A binder for this site on shikimate kinase from Flavobacteriales faced a problem of mixed chemistry. Aliphatic and aromatic side chains, contributed by both helices and loops, lay among arginines, glutamates and exposed backbone groups. Covering such a surface means displacing water from polar and nonpolar atoms alike, and the two reward different partners.

The target sequence was: MKISLIGYMGSGKSTIGPELAVLSGLDYYDLDAEIEKHTGYTITETIFNKGELYFRKLEREKLHEILAKDNFVLSTGGGTPCYYDNIDVINKNSLSIYLQYNVKELFERLKGNTAERPLIAHLEGEPLQEYIGKHLFERSTYYDKATVVIKAGKLSNLEILKEIKNYTHE

The starting binder, a nanobody, was: EVQLVESGGGVVQPGGSLRLSCAASGFTFSDYTMAWYRQAAGIERELIASIYDDGITGYVDSVKGRFTISRDNSENTMYLQMNSLRAEDTGLYYCARASEDNEYYAYWGQGTLVTVSS

Backbone model:
């Protein structure tokens, strides 16, 4: 069984992913964590030292490496589906699941939790909401290509996990 | 070709002031979010102030009320006015521009050194 989680920052991929992997008896991978483990640097440091093009090529390489494994739950970065043919490769090699939240729901999840995300670290209120709206709009074309879309905004984590397992017959 | 060049660093006593400049070229300056980072010895770079294309600004708590970020779009230049400087403000200060997808800071200058010492 091969499952890939897709979603905007704040969609809970890093919480749902490990829990889903345990319940399904699958290995868990976080793509950003795997990249950082490989380089020994944060993503921000990698971009500073080597540039954004280098990072996106490394991201694609690590994505392909994980997708070649026999069983997994993979949490992708928010930008991962938006580059190269990554969404097509994800769909070809795994069951992709988009954890969909609307702008208001993402704002509520992100407010007060922005410090580790550079472009929103100092945003709050209406400016933060406007940033999320524009950024999500630019990315939604890619996210909507996921095989499964779960409207997660009204669901608990347990309900999300149950919904995912229905698609995997468990 | 995106280029960012910082200037205005130097040695200053505690309580003093400095004004840093970042001259930008190779892109439409007014369209992009810009930021100042600083790096003290042995520490990761820290985002300290940002200024968005619409003029909204943000600051890390440790510099609020002491530092002011600004931009002059007619001069393609961003500034950092640093007042009431402290020893912990010592470090290399970088100008940064946001990526096209507005997720990371992807273009950087060489940095300008600020030393706060008696």
């Amino acid at each position: 069984m091969k499952i890939s989680l897709i979603g905007y920052m704040g969609s809970g991929k890093s919480t749902i992913g490990p829990e889903l992997a345990v319940l399904s008896g699958l290995d868990y991978y976080d793509l950003d964590a795997e990249i950082e483990k490989h380089t020994g640097y944060t993503i921000t440091e990698t971009i500073f030292n080597k540039g954004e093009l280098y990072f996106r090529k490394l991201e694609r390489e690590k994505l392909h490496e994980i997708l070649a494994k026999d069983n997994f739950v993979l949490s992708t970065g928010g930008g991962t589906p938006c580059y190269y043919d990554n969404i097509d490769v994800i769909n070809k090699n795994s069951l992709s699941i988009y954890l969909q939240y609307n702008v208001k729901e993402l704002f509520e999840r992100l407010k007060g939790n922005t410090a580790e995300r550079p472009l929103i670290a100092h945003l709050e209120g209406e400016p933060l909401q406007e940033y999320i709206g524009k950024h999500l709009f630019e990315r939604s074309t890619y996210y909507d290509k996921a095989t499964v879309v779960i409207k997660a905004g009204k669901l608990s984590n347990l309900e999300i996990l149950k919904e995912i397992k229905n698609y995997t017959h468990e | 070709e995106v280029q960012l060049v910082e200037s205005g660093g130097g040695v200053v006593q505690p309580g003093g002031s400095l004004r840093l400049s970042c001259a930008a070229s190779g892109f439409t300056f007014s369209d992009y979010t810009m930021a100042w980072y600083r790096q003290a010895a042995g520490i990761e770079r820290e985002l300290i102030a940002s200024i968005y294309d619409d003029g909204i600004t943000g600051y890390v708590d440790s510099v609020k009320g002491r530092f002011t970020i600004s931009r002059d779009n007619s001069e393609n230049t961003m500034y950092l006015q640093m007042n009431s400087l402290r020893a912990e403000d010592t470090g290399l200060y970088y100008c940064a521009r946001a990526s096209e997808d507005n997720e990371y800071y992807a273009y950087w200058g060489q940095g300008t050194l600020v030393t706060v010492s008696s």

Residues are numbered sequentially along each chain, without an antibody numbering scheme. All structures and binding effects were computed rather than measured, and may be mistaken. Each trial was built on, and compared with, the current lead, which at first was the starting nanobody.

## Trial 1: Tryptophan at 104

Y104W, in CDR3, scored below the current lead. The binder's Tyr104 had rested against target Ile43 and Ile47, and tryptophan met the same pair. The larger ring found no new partner, but the contacts did not otherwise explain the loss.

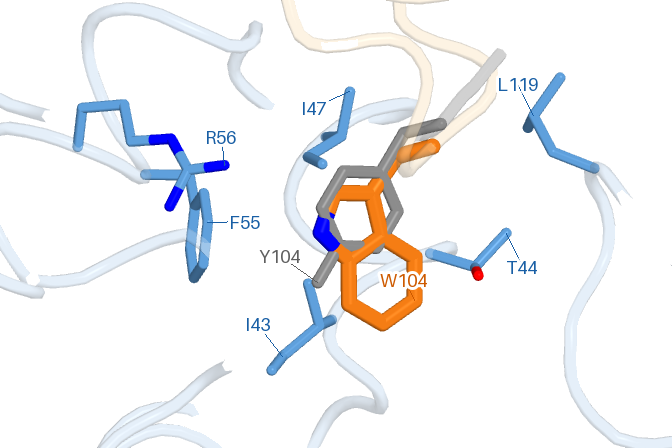
Y104W near target Ile43, Ile47 and Phe55, with the old side chain gray, the new one orange and target residues blue. These views use one predicted model apiece and draw its polar contacts as dashes; the description keeps to bonds found in a majority of the models.

## Trial 2: Arginine at 58, isoleucine at 104

G58R/Y104I ranked far lower. In CDR2, a glycine that only grazed target His122 became long and charged, while CDR3 lost the ring that lay against target Ile43 and Ile47. The complex could not be modelled with confidence, and neither change could be blamed separately.

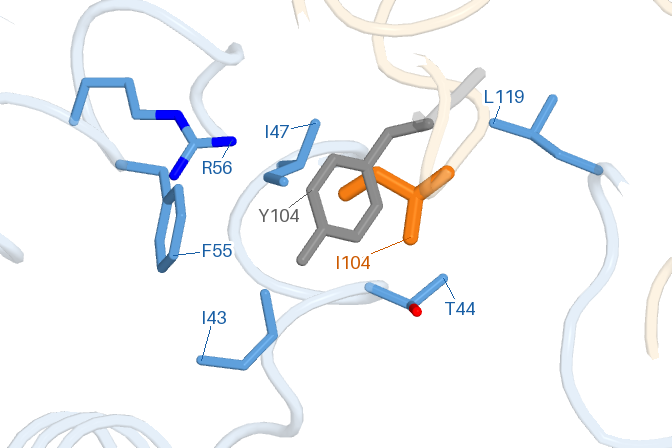
Y104I with target Ile43, Ile47, Phe55 and Arg56.

## Trial 3: Histidine at 104

Y104H was predicted to be strongly deleterious. No reliable binding geometry emerged. Histidine is aromatic but smaller and more polar than tyrosine, so it may have been a poor partner for the target's two isoleucines.

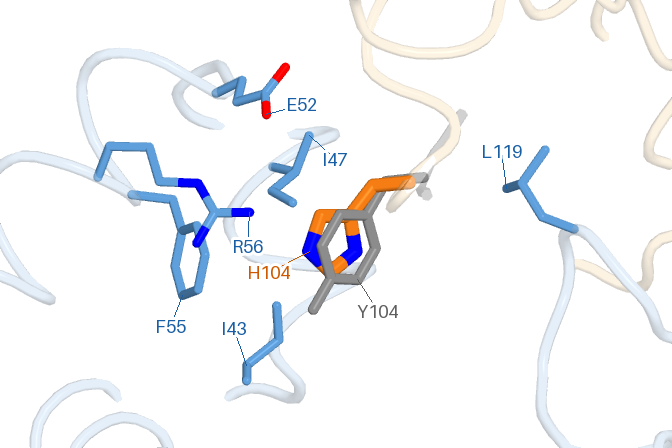
Y104H with target Ile43, Ile47, Glu52 and Arg56.

## Trial 4: Methionine at 52, aspartate at 104

With Y52M/Y104D, predicted binding was greatly reduced. Tyr52 of CDR2 had hydrogen-bonded to the backbone of target Leu119 and leaned on target Leu123. Methionine lacks the hydroxyl for that bond, and aspartate put a charge at a position that had faced hydrocarbon. Either could have mattered, but the binder's placement was too uncertain to tell.

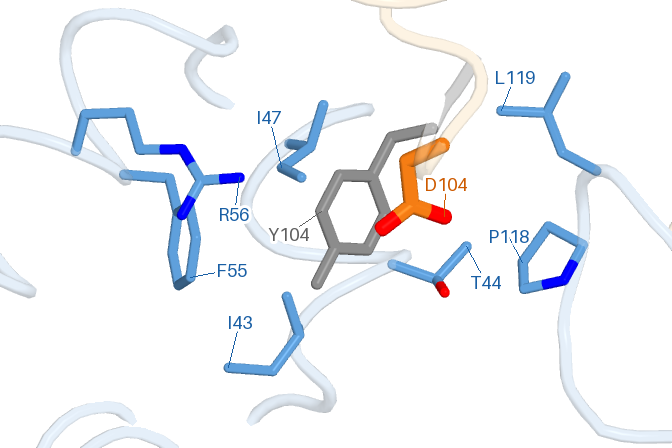
Y104D with target Ile43, Ile47, Phe55 and Arg56.

## Trial 5: Tryptophan at 103

E103W was predicted to stabilize the complex, and this design became the current lead. Glu103 of CDR3 had formed salt bridges with target Arg56 and Arg139. Tryptophan gave these up and instead lay against target Tyr8, Met9, Gly78, Gly79, His135 and Arg139.

Nearby, binder Asp101 exchanged its salt bridge to target Arg139 for a backbone hydrogen bond, while binder Tyr52 and Asn102 gained packing against target Tyr131 and His135, respectively. Nonpolar burial seemed to be worth more here than ion pairing, perhaps because charged groups pay heavily for shedding water.

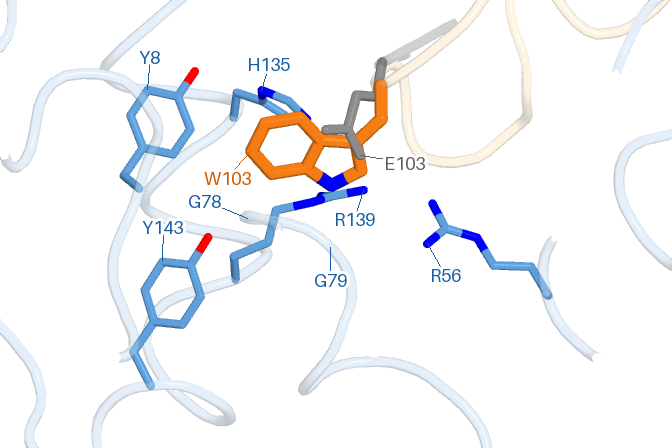
E103W with target Tyr8, Arg56, Gly78, Gly79, His135 and Arg139.

## Trial 6: Phenylalanine at 101

D101F ranked lower than the current lead and was not kept. Asp101 of CDR3 sat near the like charge of target Glu52, but it made a salt bridge to target Arg56 and a hydrogen bond to target Tyr83. Phenylalanine lost both, along with a backbone bond to target His135, and settled against target Cys82, Tyr83, Arg139 and Tyr142. Binder Asn102 also lost its packing against target His135. In this loop, the new nonpolar contacts apparently did not repay those losses.

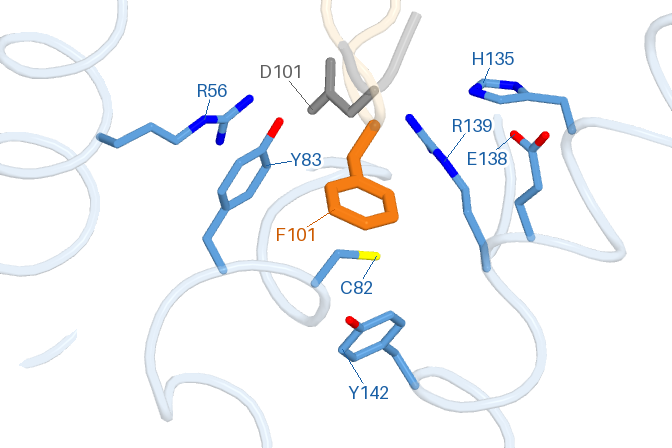
D101F with target Arg56, Cys82, Tyr83, Arg139 and Tyr142.

## Trial 7: Proline at 33, leucine at 52

T33P/Y52L scored far below the current lead. Thr33 of CDR1 had touched target Leu119, the residue whose backbone bonded to binder Tyr52. Leucine could not supply that bond, and proline may have distorted CDR1, although there was no dependable model in which to check either idea.

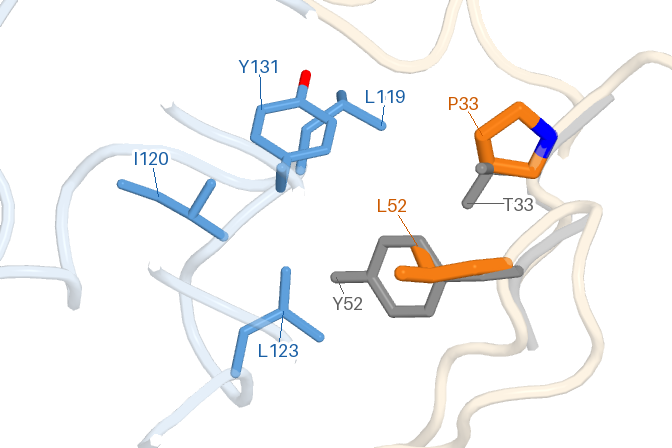
T33P/Y52L with target Leu119, Ile120, Leu123 and Tyr131.

## Trial 8: Glycine at 102

N102G left predicted binding essentially unchanged, and the current lead was retained. Removing this CDR3 side chain cost its packing against target His135, but the backbone hydrogen bond to target Tyr131 survived. The asparagine side chain therefore seemed to contribute little on balance.

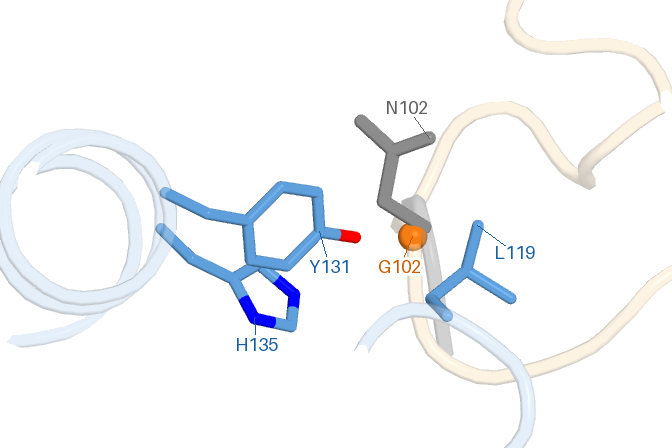
N102G with target Leu119, Tyr131 and His135.

## Trial 9: Leucine at 52, glycine at 102

Y52L/N102G was predicted to destabilize the complex severely, and the binder could not be placed reliably. Since N102G alone had been neutral, suspicion fell on Y52L. It removed both the hydroxyl that reached the backbone of target Leu119 and the ring that met target Leu123 and Tyr131.

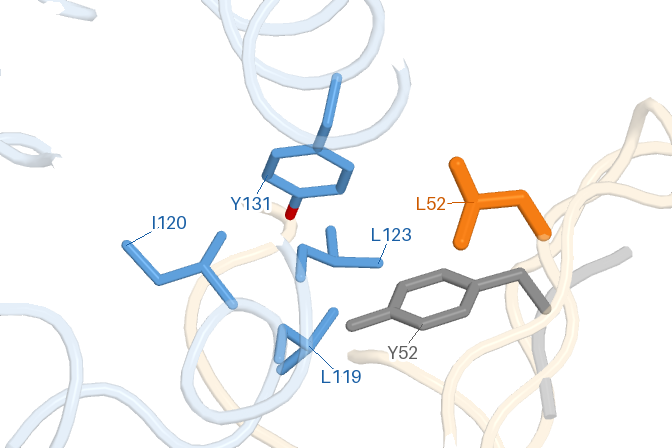
Y52L with target Leu119, Ile120, Leu123 and Tyr131.

## Trial 10: Aspartate at 50

S50D ranked far below the current lead. Ser50 of CDR2 had scarcely reached target His122, whereas aspartate both pressed against it and hydrogen-bonded to it. These added contacts did not account for the result. One possibility was that partly burying a carboxylate cost more than the bond returned.

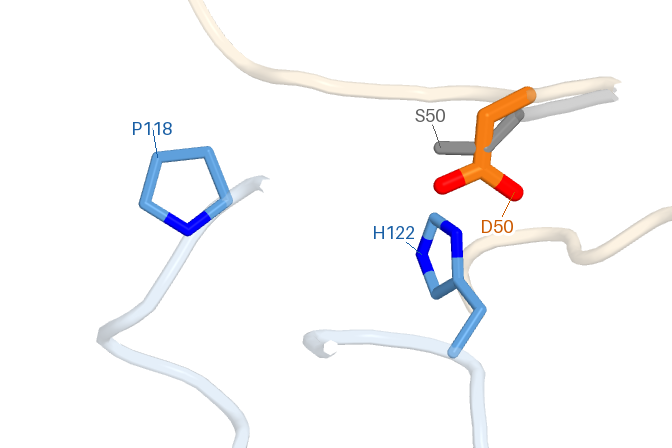
S50D with target Pro118 and His122.

## Trial 11: Phenylalanine at 101, glycine at 102

D101F/N102G improved predicted binding, and both changes were carried forward. Phenylalanine again replaced the aspartate's salt bridge with packing against target Cys82, Tyr83, Arg139 and Tyr142, but now made backbone hydrogen bonds to Tyr83 as well as Arg139. Binder Gly102 lost the bond to target Tyr131 and kept only glancing contacts.

Elsewhere, binder Ser99 gained a hydrogen bond to target Tyr83, and binder Tyr107 met target Glu52. Binder Ala98 took over from Thr33 against target Leu119, while binder Trp103 drew away from target Gly79 and His135.

Separately, on the same lead, these changes had been deleterious and neutral in the predictions, so the benefit belonged to the pair. Glycine's flexibility may have let the loop rearrange around the new ring.

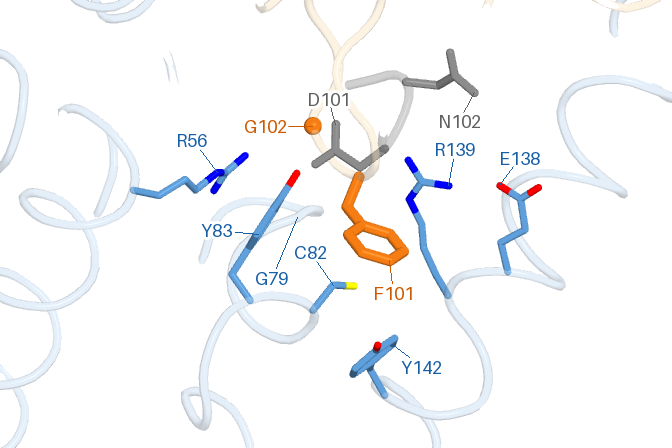
D101F/N102G with target Cys82, Tyr83, Arg139 and Tyr142.

## Trial 12: Methionine at 101, leucine at 105

F101M/Y105L was predicted to be highly deleterious. Methionine kept the phenylalanine's packing partners, but its backbone bonded to target His135 in place of Tyr83. Leucine held on to target Leu119 while losing the tyrosine's contact with target Pro118. Although some new contacts formed, binder Ser99 lost its hydrogen bond to target Tyr83, and binder Ser50 and Gly58 lost those they had by then made to target His122. One or both rings may have helped to seat the wider interface.

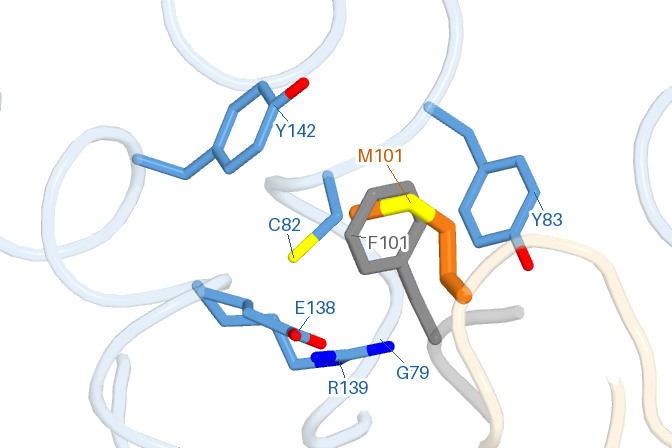
F101M with target Cys82, Tyr83, Arg139 and Tyr142.

## Trial 13: Glutamine at 58

G58Q sharply reduced predicted binding. Glutamine lay against target His122 and Leu123, but the glycine's backbone hydrogen bond to His122 disappeared, as did the contact of binder framework Leu47 with that histidine. A side chain here may have prevented close approach, which would also fit the earlier result for the design carrying arginine.

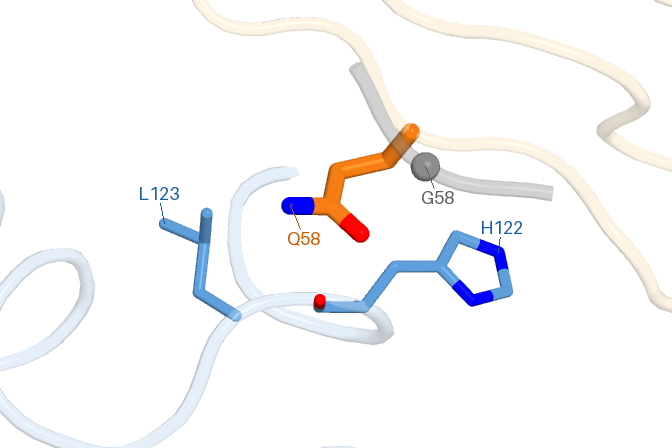
G58Q with target His122 and Leu123.

## Trial 14: Methionine at 103

W103M scored above the current lead and was adopted. By this stage, the tryptophan's packing was confined to target Tyr8 and Met9. Methionine kept both and also reached target Gly78, although binder Ala98 lost touch with target Leu119. A flexible nonpolar chain plausibly fitted this recess better than a rigid indole, while still avoiding the charge of the original glutamate.

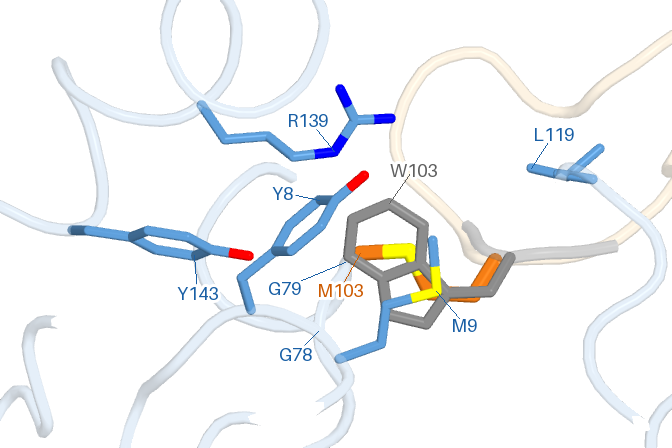
W103M with target Tyr8, Met9, Gly78 and Gly79.

## Trial 15: Valine at 52, leucine at 104

Y52V/Y104L ranked far lower and was set aside. Valine only brushed target Leu123 and Tyr131 and made no bond to the Leu119 backbone. Leucine still met target Ile43 and Ile47, but lost the contact with target Phe55 and the hydrogen bond to target Arg56 that tyrosine made in the current lead. Binder Gly58 also lost its bond to target His122. Hydrophobicity alone appeared insufficient, though the two changes could not be weighed separately.

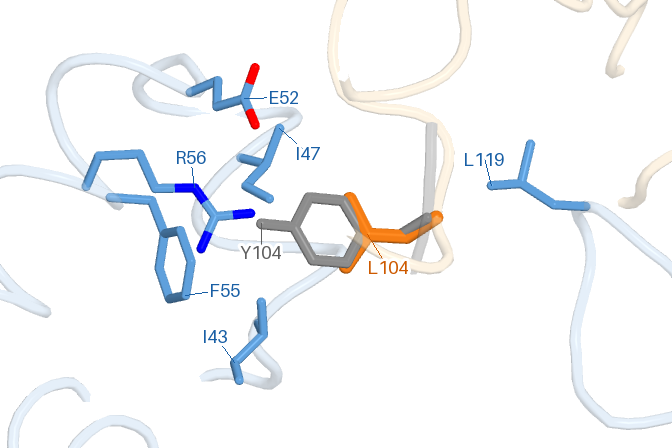
Y104L with target Ile43, Ile47, Phe55 and Arg56.

## What the site favored

The best design came from trial 14. It differed from the starting nanobody by D101F/N102G/E103M and ranked far higher.

Its sequence was: EVQLVESGGGVVQPGGSLRLSCAASGFTFSDYTMAWYRQAAGIERELIASIYDDGITGYVDSVKGRFTISRDNSENTMYLQMNSLRAEDTGLYYCARASEFGMYYAYWGQGTLVTVSS

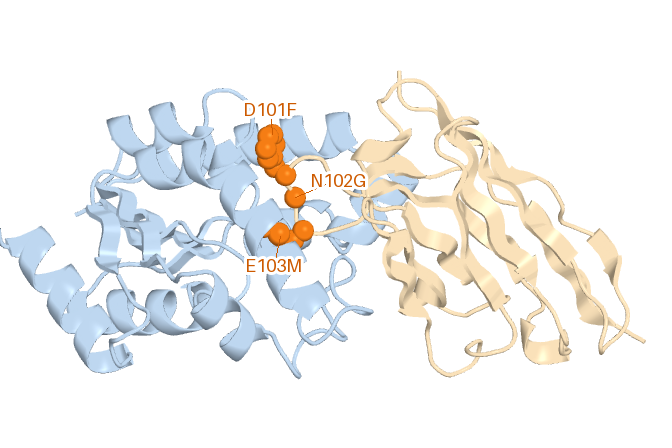
The whole final complex, with the target pale blue, the binder pale orange and the side chains that differ from the start as orange spheres.

The predictions favored a CDR3 with nonpolar side chains in place of the acids at 101 and 103, despite the target arginines nearby. At binder position 103, methionine against target Tyr8, Met9 and Gly78 was preferred to tryptophan, which had been preferred to glutamate. At 101, phenylalanine against target Cys82, Tyr83, Arg139 and Tyr142 was favored only with glycine at 102.

They also favored keeping tyrosine at binder positions 52 and 104, where each combined ring packing with a hydrogen bond, and probably at 105, against target Pro118 and Leu119. The evidence for 52 and 105 came only from paired changes. Binder framework residues Arg45, Tyr94 and Trp108 covered target Phe48 but were never varied.

Around target His122, the models preferred the binder's small, uncharged Ser50 and Gly58. They argued against a carboxylate at 50, a long side chain at 58, and the exchange of interface tyrosines for aliphatic residues that could reproduce only part of their chemistry.